Engineer: The target is a DUF7674 domain-containing protein from Deminuibacter soli, and the site is a mostly helical surface with a few loop residues. The binder is a nanobody.

The target sequence is: MNQYEVPALLADELPAIGAELKMVKSFGNVLGSVRIFTEYTNKMVAIHQLEMVKHCMCLAEQLYVKGNNLTRNAIENVFVYAISSMRCCCSKGEWQHIQSQMPVTLHSLYVQQVLKSGL

The starting nanobody is: QVQLVESGGGLVQSGDSLRLSCTASGRTSNLFIMGWYRQAPGKRRELVADIIKDGDADYADSVKGRFTISRDNTKDTVYLQMNSLKPEDTAVYYCNAVDIPFFKDYWGKGTQVTVSS

This is the structural model for those sequences.
Amino acid sequence: MNQYEVPALLADELPAIGAELKMVKSFGNVLGSVRIFTEYTNKMVAIHQLEMVKHCMCLAEQLYVKGNNLTRNAIENVFVYAISSMRCCCSKGEWQHIQSQMPVTLHSLYVQQVLKSGL
Amino acid sequence: QVQLVESGGGLVQSGDSLRLSCTASGRTSNLFIMGWYRQAPGKRRELVADIIKDGDADYADSVKGRFTISRDNTKDTVYLQMNSLKPEDTAVYYCNAVDIPFFKDYWGKGTQVTVSS
């Protein structure tokens, strides 16, 4: 998946941020696209839209698995870092549910970040 | 609070090089994305390049191959090396930093770059 396909995938799957993603418009600004996507995902956590959170985590898994080095590093260092920080805004049960819905690769990145305690 | 201070702008001729610097101060530990934007007279502010904490960078198409962004996390400083400058690169260049996970943008006051033919 090249840098131009990242904002395209996100805009197609997440219509609510499609206009903003298109404004990241030197097409292929991966960091800007992942930032917009991550901010949206964290808003969905904050308003308890857990089906959308699951969808966003599945999209992040696709970006990580199919993406280039920049995309993978953005998912690890922006998306996973930011969503793990939302724990303080969730009940214990809600957070356990979100963790249980993390795809395998994202969950591994999350665990590695928790163990490093850089968060 | 984070403050960003740019330096290195100026007047140069077409084909010249410039290096911009931007130093962050304050609560800088969460500045995961740093970058450079520019705004020419009568135009919208546009991304030039951004870089994440591990050093991976992204560029606007108009500057690929000519500009290089880098960061020194020990100094909380981001650099933009601008080579083969063109009159079209004339703009105010703004440093940007993004706090993750809070998604707060910080902006410098800007530094003028003027490229004469």

Analyst: All structures and binding outcomes here are computed, with no experiment behind them. Numbering runs sequentially along each chain, without an antibody scheme. The binder's CDR1 lies against target Asn77, Val78 and Tyr81. Its aspartate-rich CDR2 hydrogen-bonds to target Asn29 and Asn73 and covers Leu31. CDR3 spans two helical stretches of the target, Arg35 to Asn42 and Val78 to Ser85.

Engineer: The first round is A57G in CDR2, where the alanine only grazes target Leu70. What happens?

Analyst: Predicted binding is stronger, making this the best design so far. Glycine also just grazes Leu70. Binder framework residues Tyr37 and Leu47 gain contacts with target Lys25 and Ser26, while binder Asp56 loses its hydrogen bond to target Asn73 and binder Phe103 leaves target Asn42. Glycine's backbone freedom may let the loop settle differently.

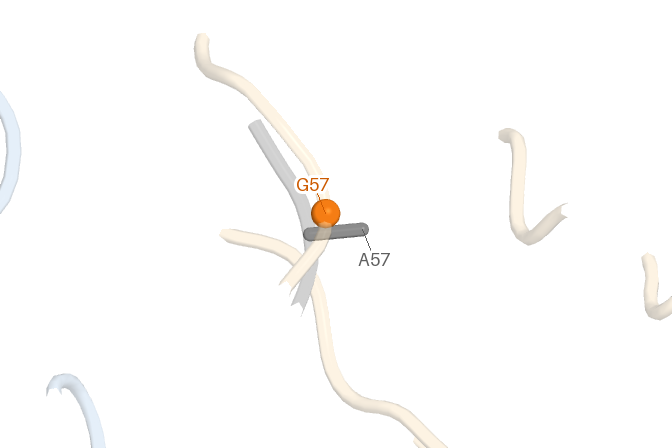
A57G is shown with no target residue near enough to draw; close-ups colour the old side chain gray, the new one orange and target residues blue. Each close-up shows one of several predicted models, with close polar atoms joined by dashes; a bond that most other predictions lack is treated as absent in the text.

Engineer: Building on that, what about G57E, replacing the glycine beside target Leu70?

Analyst: Predicted binding is far weaker, so Gly57 stays. No reliable bound arrangement emerges. Glutamate may restrict the backbone, and it adds charge to an already acidic loop.

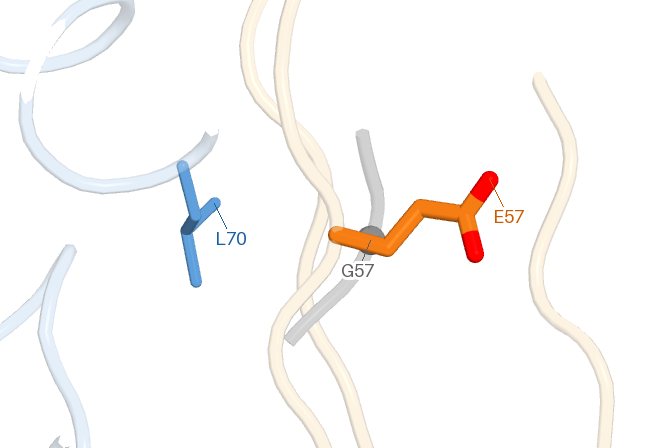
G57E is overlaid on the earlier pose beside target Leu70.

Engineer: Next come I100E and D105N in CDR3. Ile100 rests on target Tyr81, and Asp105 forms a salt bridge with target Arg35.

Analyst: The pair is predicted to bind much more weakly and is dropped. There is no dependable pose to inspect. Placing charge against an aromatic surface and removing a salt bridge could each hurt, but this round cannot separate them.

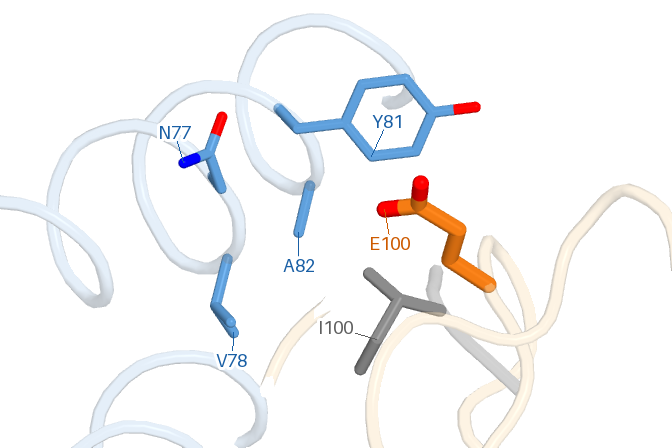
I100E is overlaid on the earlier pose near target Asn77, Val78, Tyr81 and Ala82.

Engineer: How does G55S fare? That CDR2 glycine hardly reaches target Asn73.

Analyst: Predicted binding is about the same, and the swap is not kept. Serine sits against Asn73, but the framework contacts with target Lys25 and Ser26 disappear, possibly offsetting the gain.

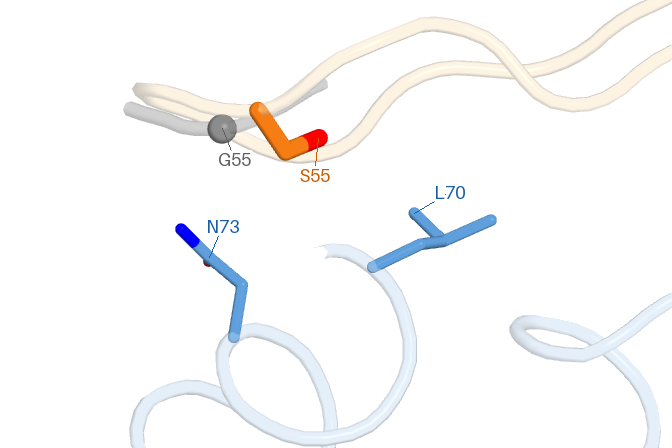
G55S is shown with target Leu70 and Asn73.

Engineer: Next door is D56S. The aspartate now only brushes target Asn69, Leu70 and Asn73.

Analyst: This gives stronger predicted binding and becomes the best design so far. Ser56 hydrogen-bonds to target Asn73, and binder Asp54 regains its own bond to that residue. A small neutral hydroxyl probably fits this amide well while easing repulsion among the loop's aspartates.

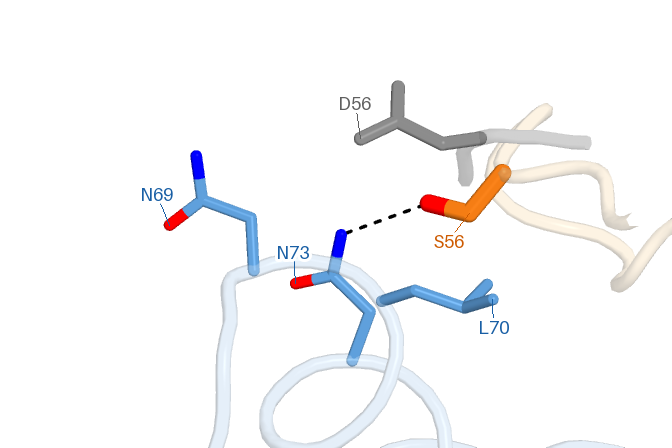
D56S is shown with target Asn69, Leu70 and Asn73.

Engineer: What about I52L with D54S? In CDR2, Ile52 lies against target Leu31 and Asn73, while Asp54 both touches and hydrogen-bonds to Asn73.

Analyst: Together they weaken predicted binding, so neither is kept. Leu52 holds the old contacts and adds target Ala74, but Ser54 only skims target Asn73 and Asn77. The missing hydrogen bond is a plausible cause, though neither swap is tested alone here.

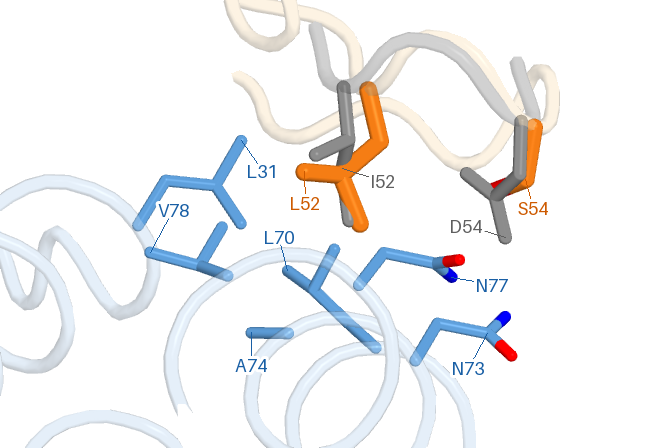
I52L and D54S are shown with target residues including Leu31, Asn73, Ala74 and Asn77.

Engineer: And D54P alone, replacing that same partner of target Asn73?

Analyst: Predicted binding is far weaker, and Asp54 stays. Proline makes no consistent target contact, and binder Asn30 loses its hydrogen bond to target Tyr81. Proline cannot replace the aspartate's side-chain bond, and its ring may also distort the loop.

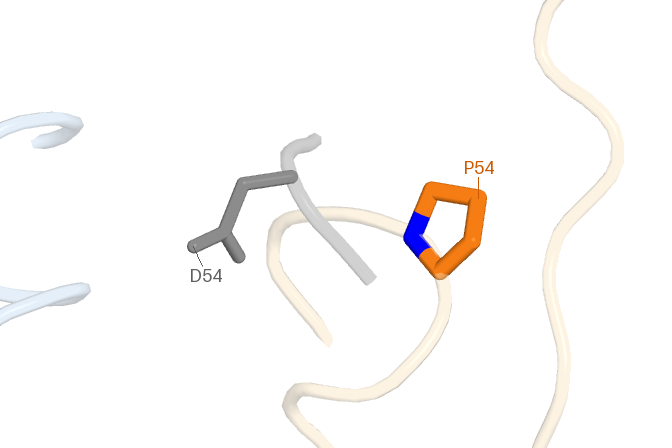
D54P is shown with the old binder overlaid on the new pose and no target residue near enough to draw.

Engineer: The next round is D58N. This CDR2 aspartate hydrogen-bonds to target Asn29 and the backbone of Val30, and leans on Leu70.

Analyst: Despite the similar shape, predicted binding is much weaker, and the swap is discarded. The model gives no trustworthy placement. Asparagine exchanges an accepting oxygen for a donating amide group, so I infer that this spot needs both carboxylate oxygens or their charge.

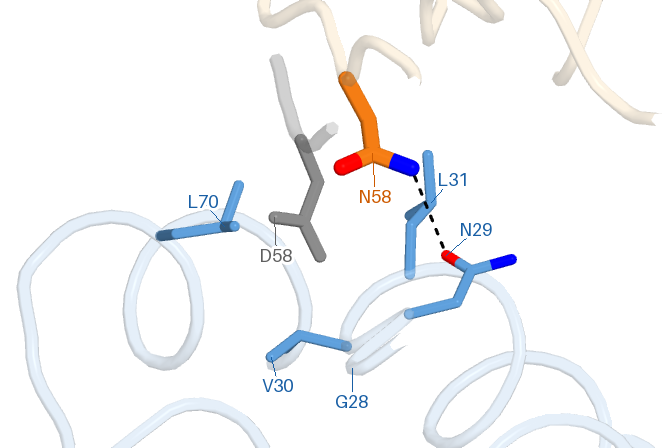
D58N is shown with target residues including Asn29, Val30 and Leu70.

Engineer: Back in CDR3, what does I100N do? Ile100 currently touches target Val78, Tyr81 and Ala82.

Analyst: It leaves predicted binding essentially unchanged, so Ile100 remains. Asparagine still meets Tyr81 and Ala82 and adds a hydrogen bond to target Ser85, while binder Pro101 loses its contacts with Ala82 and Ser85. The position seems to tolerate a neutral polar residue, with gains and losses balancing.

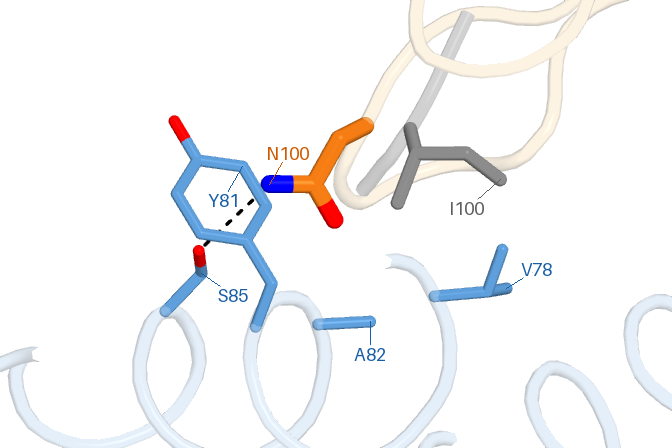
I100N is shown with target Val78, Tyr81, Ala82 and Ser85.

Engineer: Now S56E comes with F103Y. Ser56 bonds to target Asn73. Phe103, in CDR3, lies on target Thr38, Glu39 and Asn42, and its backbone hydrogen-bonds to Arg35.

Analyst: Predicted binding is far weaker, and both are dropped. No convincing complex forms in the model. Glutamate returns negative charge to CDR2, and tyrosine's hydroxyl may fit poorly against the helix; either could be responsible.

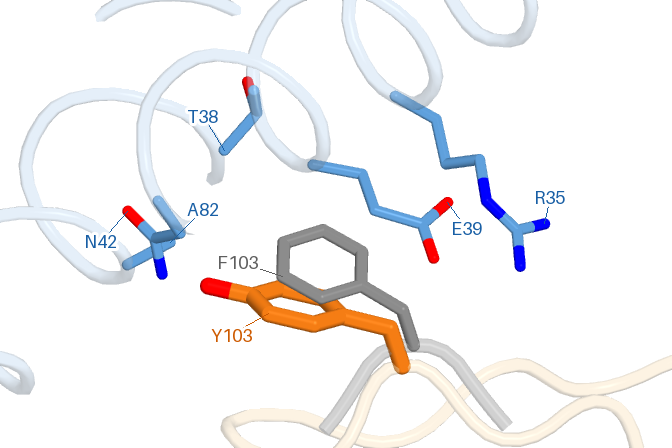
F103Y is overlaid on the earlier pose near target Arg35, Thr38, Glu39, Asn42 and Ala82.

Engineer: What about G57M, giving the glycine at the edge of target Leu70 a hydrophobic side chain?

Analyst: Much weaker binding is predicted, so glycine stays. The pose is too uncertain to read. Since neutral methionine fares as poorly as glutamate, size or backbone preference seems a better explanation than charge alone.

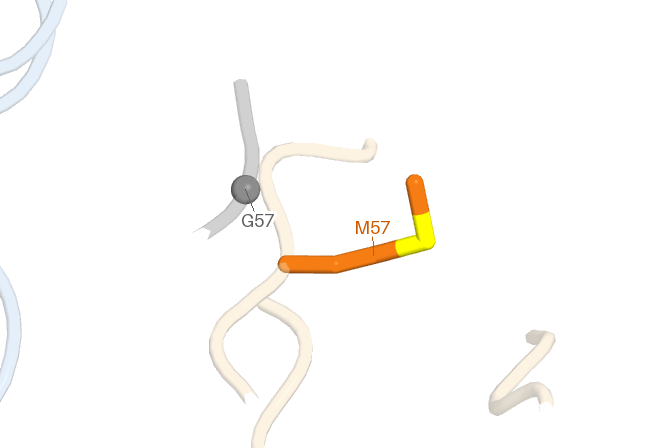
G57M is shown with no target residue near enough to draw.

Engineer: Then F103K replaces the ring lying on target Thr38, Glu39 and Asn42.

Analyst: Predicted binding weakens sharply, and Phe103 is retained. No reliable pose results. Lysine could in principle pair with Glu39, but it gives up a broad nonpolar face and may be repelled by target Arg35.

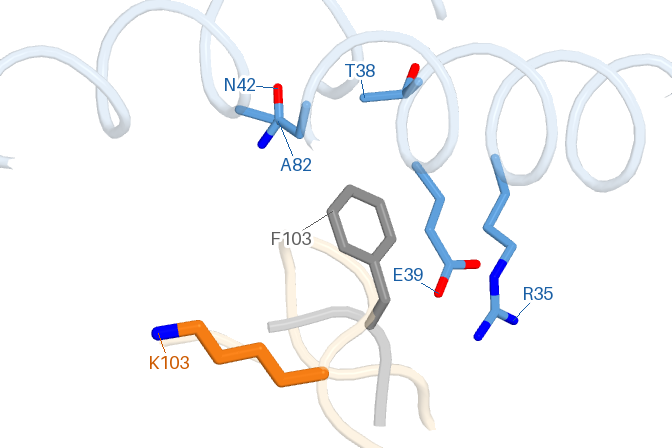
F103K is overlaid on the earlier pose near target Arg35, Thr38, Glu39, Asn42 and Ala82.

Engineer: This round combines F32I and I52L. Phe32 in CDR1 rests against target Tyr81, and Ile52 against target Leu31 and Asn73.

Analyst: Predicted binding is stronger, and both enter the best design so far. Ile32 touches target Asn77 as well as Tyr81, Leu52 adds target Ala74, and binder Phe103 settles back against target Arg35. The new aliphatic shapes may fit the helix more closely, though this round alone credits neither.

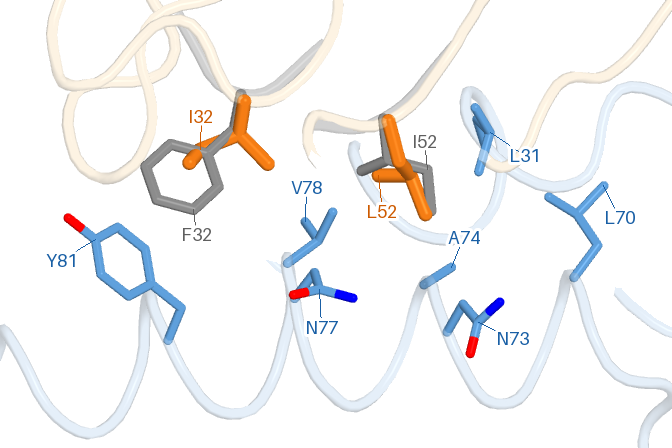
F32I and I52L are shown with target residues including Leu31, Asn73, Ala74, Asn77 and Tyr81.

Engineer: What follows from G57R with D105Y? Gly57 grazes target Leu70, and Asp105 holds the salt bridge to target Arg35.

Analyst: The result is weaker predicted binding, and neither carries forward. Arg57 only skims target Leu31 and Leu70. Tyr105 lies on Arg35 and hydrogen-bonds to it and target Glu39, but the salt bridge is gone, and binder Leu52 and Asp54 lose their hold on target Asn73. Those losses probably outweigh the new bonds.

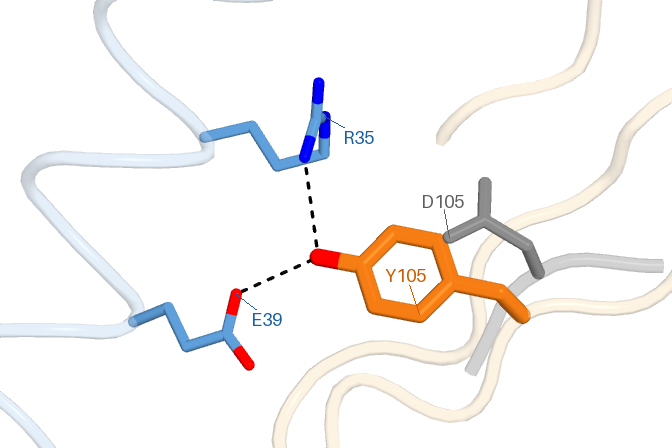
D105Y is shown with target Arg35 and Glu39.

Engineer: How about I51L, at a CDR2 residue that scarcely reaches target Leu31?

Analyst: Predicted binding holds level, and Ile51 stays. Leucine is just as peripheral, which may explain the indifference. Binder Asp54 loses a hydrogen bond to target Asn77 at no evident cost.

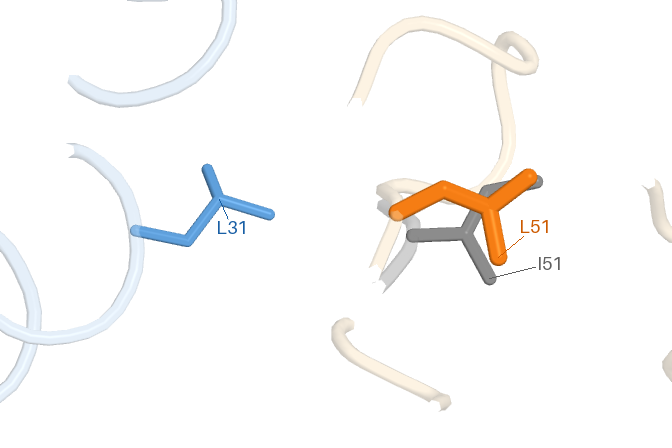
I51L is shown with target Leu31.

Engineer: Next is D105G, changing only the salt-bridge partner of target Arg35.

Analyst: Binding is predicted to be far weaker, so Asp105 remains. The model finds no dependable docking. Losing the charge pair is the likely cause, although glycine could also loosen CDR3.

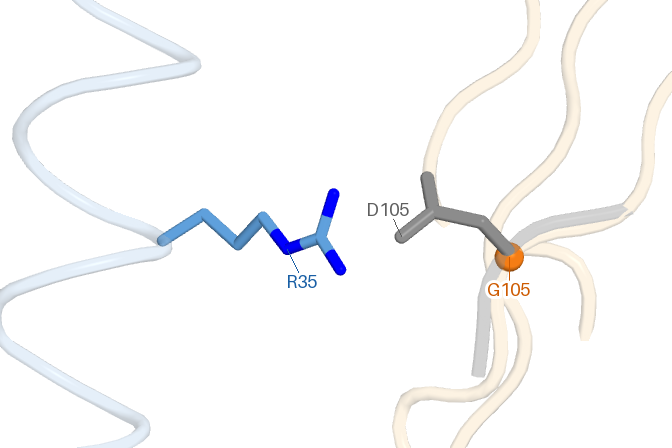
D105G is overlaid on the earlier pose beside target Arg35.

Engineer: What does L52F do? The leucine sits against target Leu31, Asn73 and Ala74.

Analyst: It makes predicted binding much weaker and is not kept. Without a credible pose I can only infer the reason: a rigid ring is probably too large for this space.

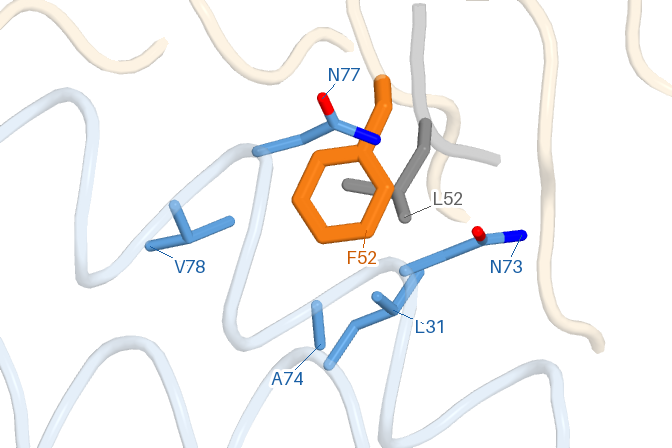
L52F is shown with target Leu31, Asn73, Ala74, Asn77 and Val78.

Engineer: And L52I, restoring isoleucine against those same target residues while keeping binder Ile32?

Analyst: Predicted binding barely moves, so Leu52 stays. Isoleucine makes the same contacts and also reaches target Asn77. With the two isomers nearly interchangeable, F32I probably supplies the gain in its pairing with I52L, and D54S the loss in its own.

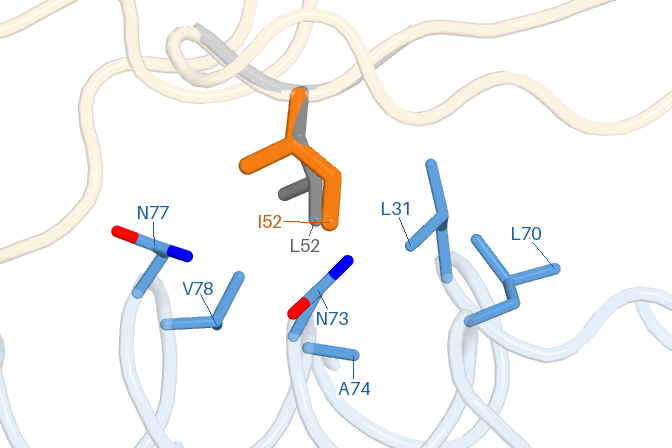
L52I is shown with target residues including Leu31, Asn73, Ala74 and Asn77.

Engineer: Now take G57Y with F103T. Gly57 brushes target Leu70, while Phe103 covers target Arg35, Thr38, Glu39 and Ala82 and bonds to Arg35 through its backbone.

Analyst: Predicted binding is far weaker, and the pair is dropped. Tyr57 still hardly touches Leu70. Thr103 keeps the backbone bond and both touches and hydrogen-bonds to Glu39, but loses the ring's other packing. That loss and the replacement of glycine may both contribute.

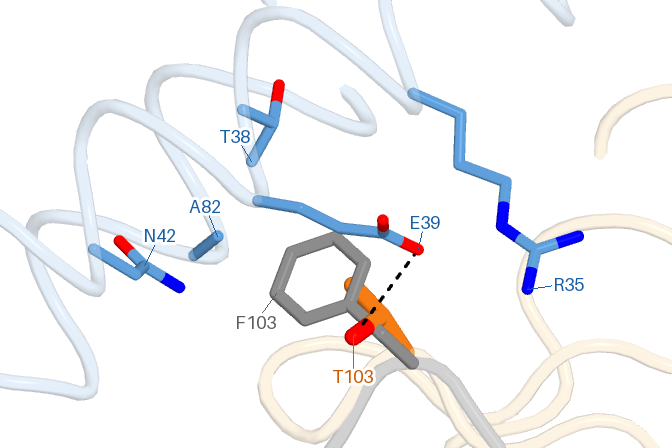
F103T is shown with target Arg35, Thr38, Glu39, Asn42 and Ala82.

Engineer: Which design is best overall?

Analyst: The one carrying A57G, D56S, F32I and I52L. Its predicted binding is far stronger than the starting design's, and its interface is modelled with confidence.

Its sequence is: QVQLVESGGGLVQSGDSLRLSCTASGRTSNLIIMGWYRQAPGKRRELVADILKDGSGDYADSVKGRFTISRDNTKDTVYLQMNSLKPEDTAVYYCNAVDIPFFKDYWGKGTQVTVSS

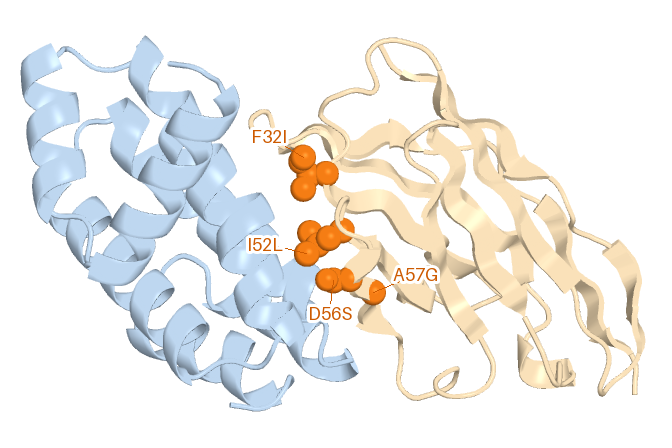
The whole final complex shows the target in pale blue and the binder in pale orange, with side chains that differ from the start as orange spheres.

Engineer: So what does this target want from a binder?

Analyst: In CDR2, the predictions favor short hydrogen-bonding side chains: Asp58 for target Asn29 and the Val30 backbone, and Asp54 with Ser56 for target Asn73. They favor glycine at binder position 57, and leucine or isoleucine at 52 against target Leu31 and Ala74.

In CDR1, they appear to prefer Ile32 to phenylalanine against target Asn77 and Tyr81. In CDR3, they favor Phe103 lying across the helix around target Thr38 and Glu39, and Asp105 paired with target Arg35. The binder has some latitude at 51, 55 and 100, where leucine, serine and asparagine respectively make little predicted difference.

The predictions disfavor larger residues at binder position 57, phenylalanine at 52, proline at 54, lysine at 103, and removing the carboxylate at 58 or 105. Glutamate at 56 or 100 and tyrosine or threonine at 103 also look unfavorable, but that evidence comes only from paired swaps.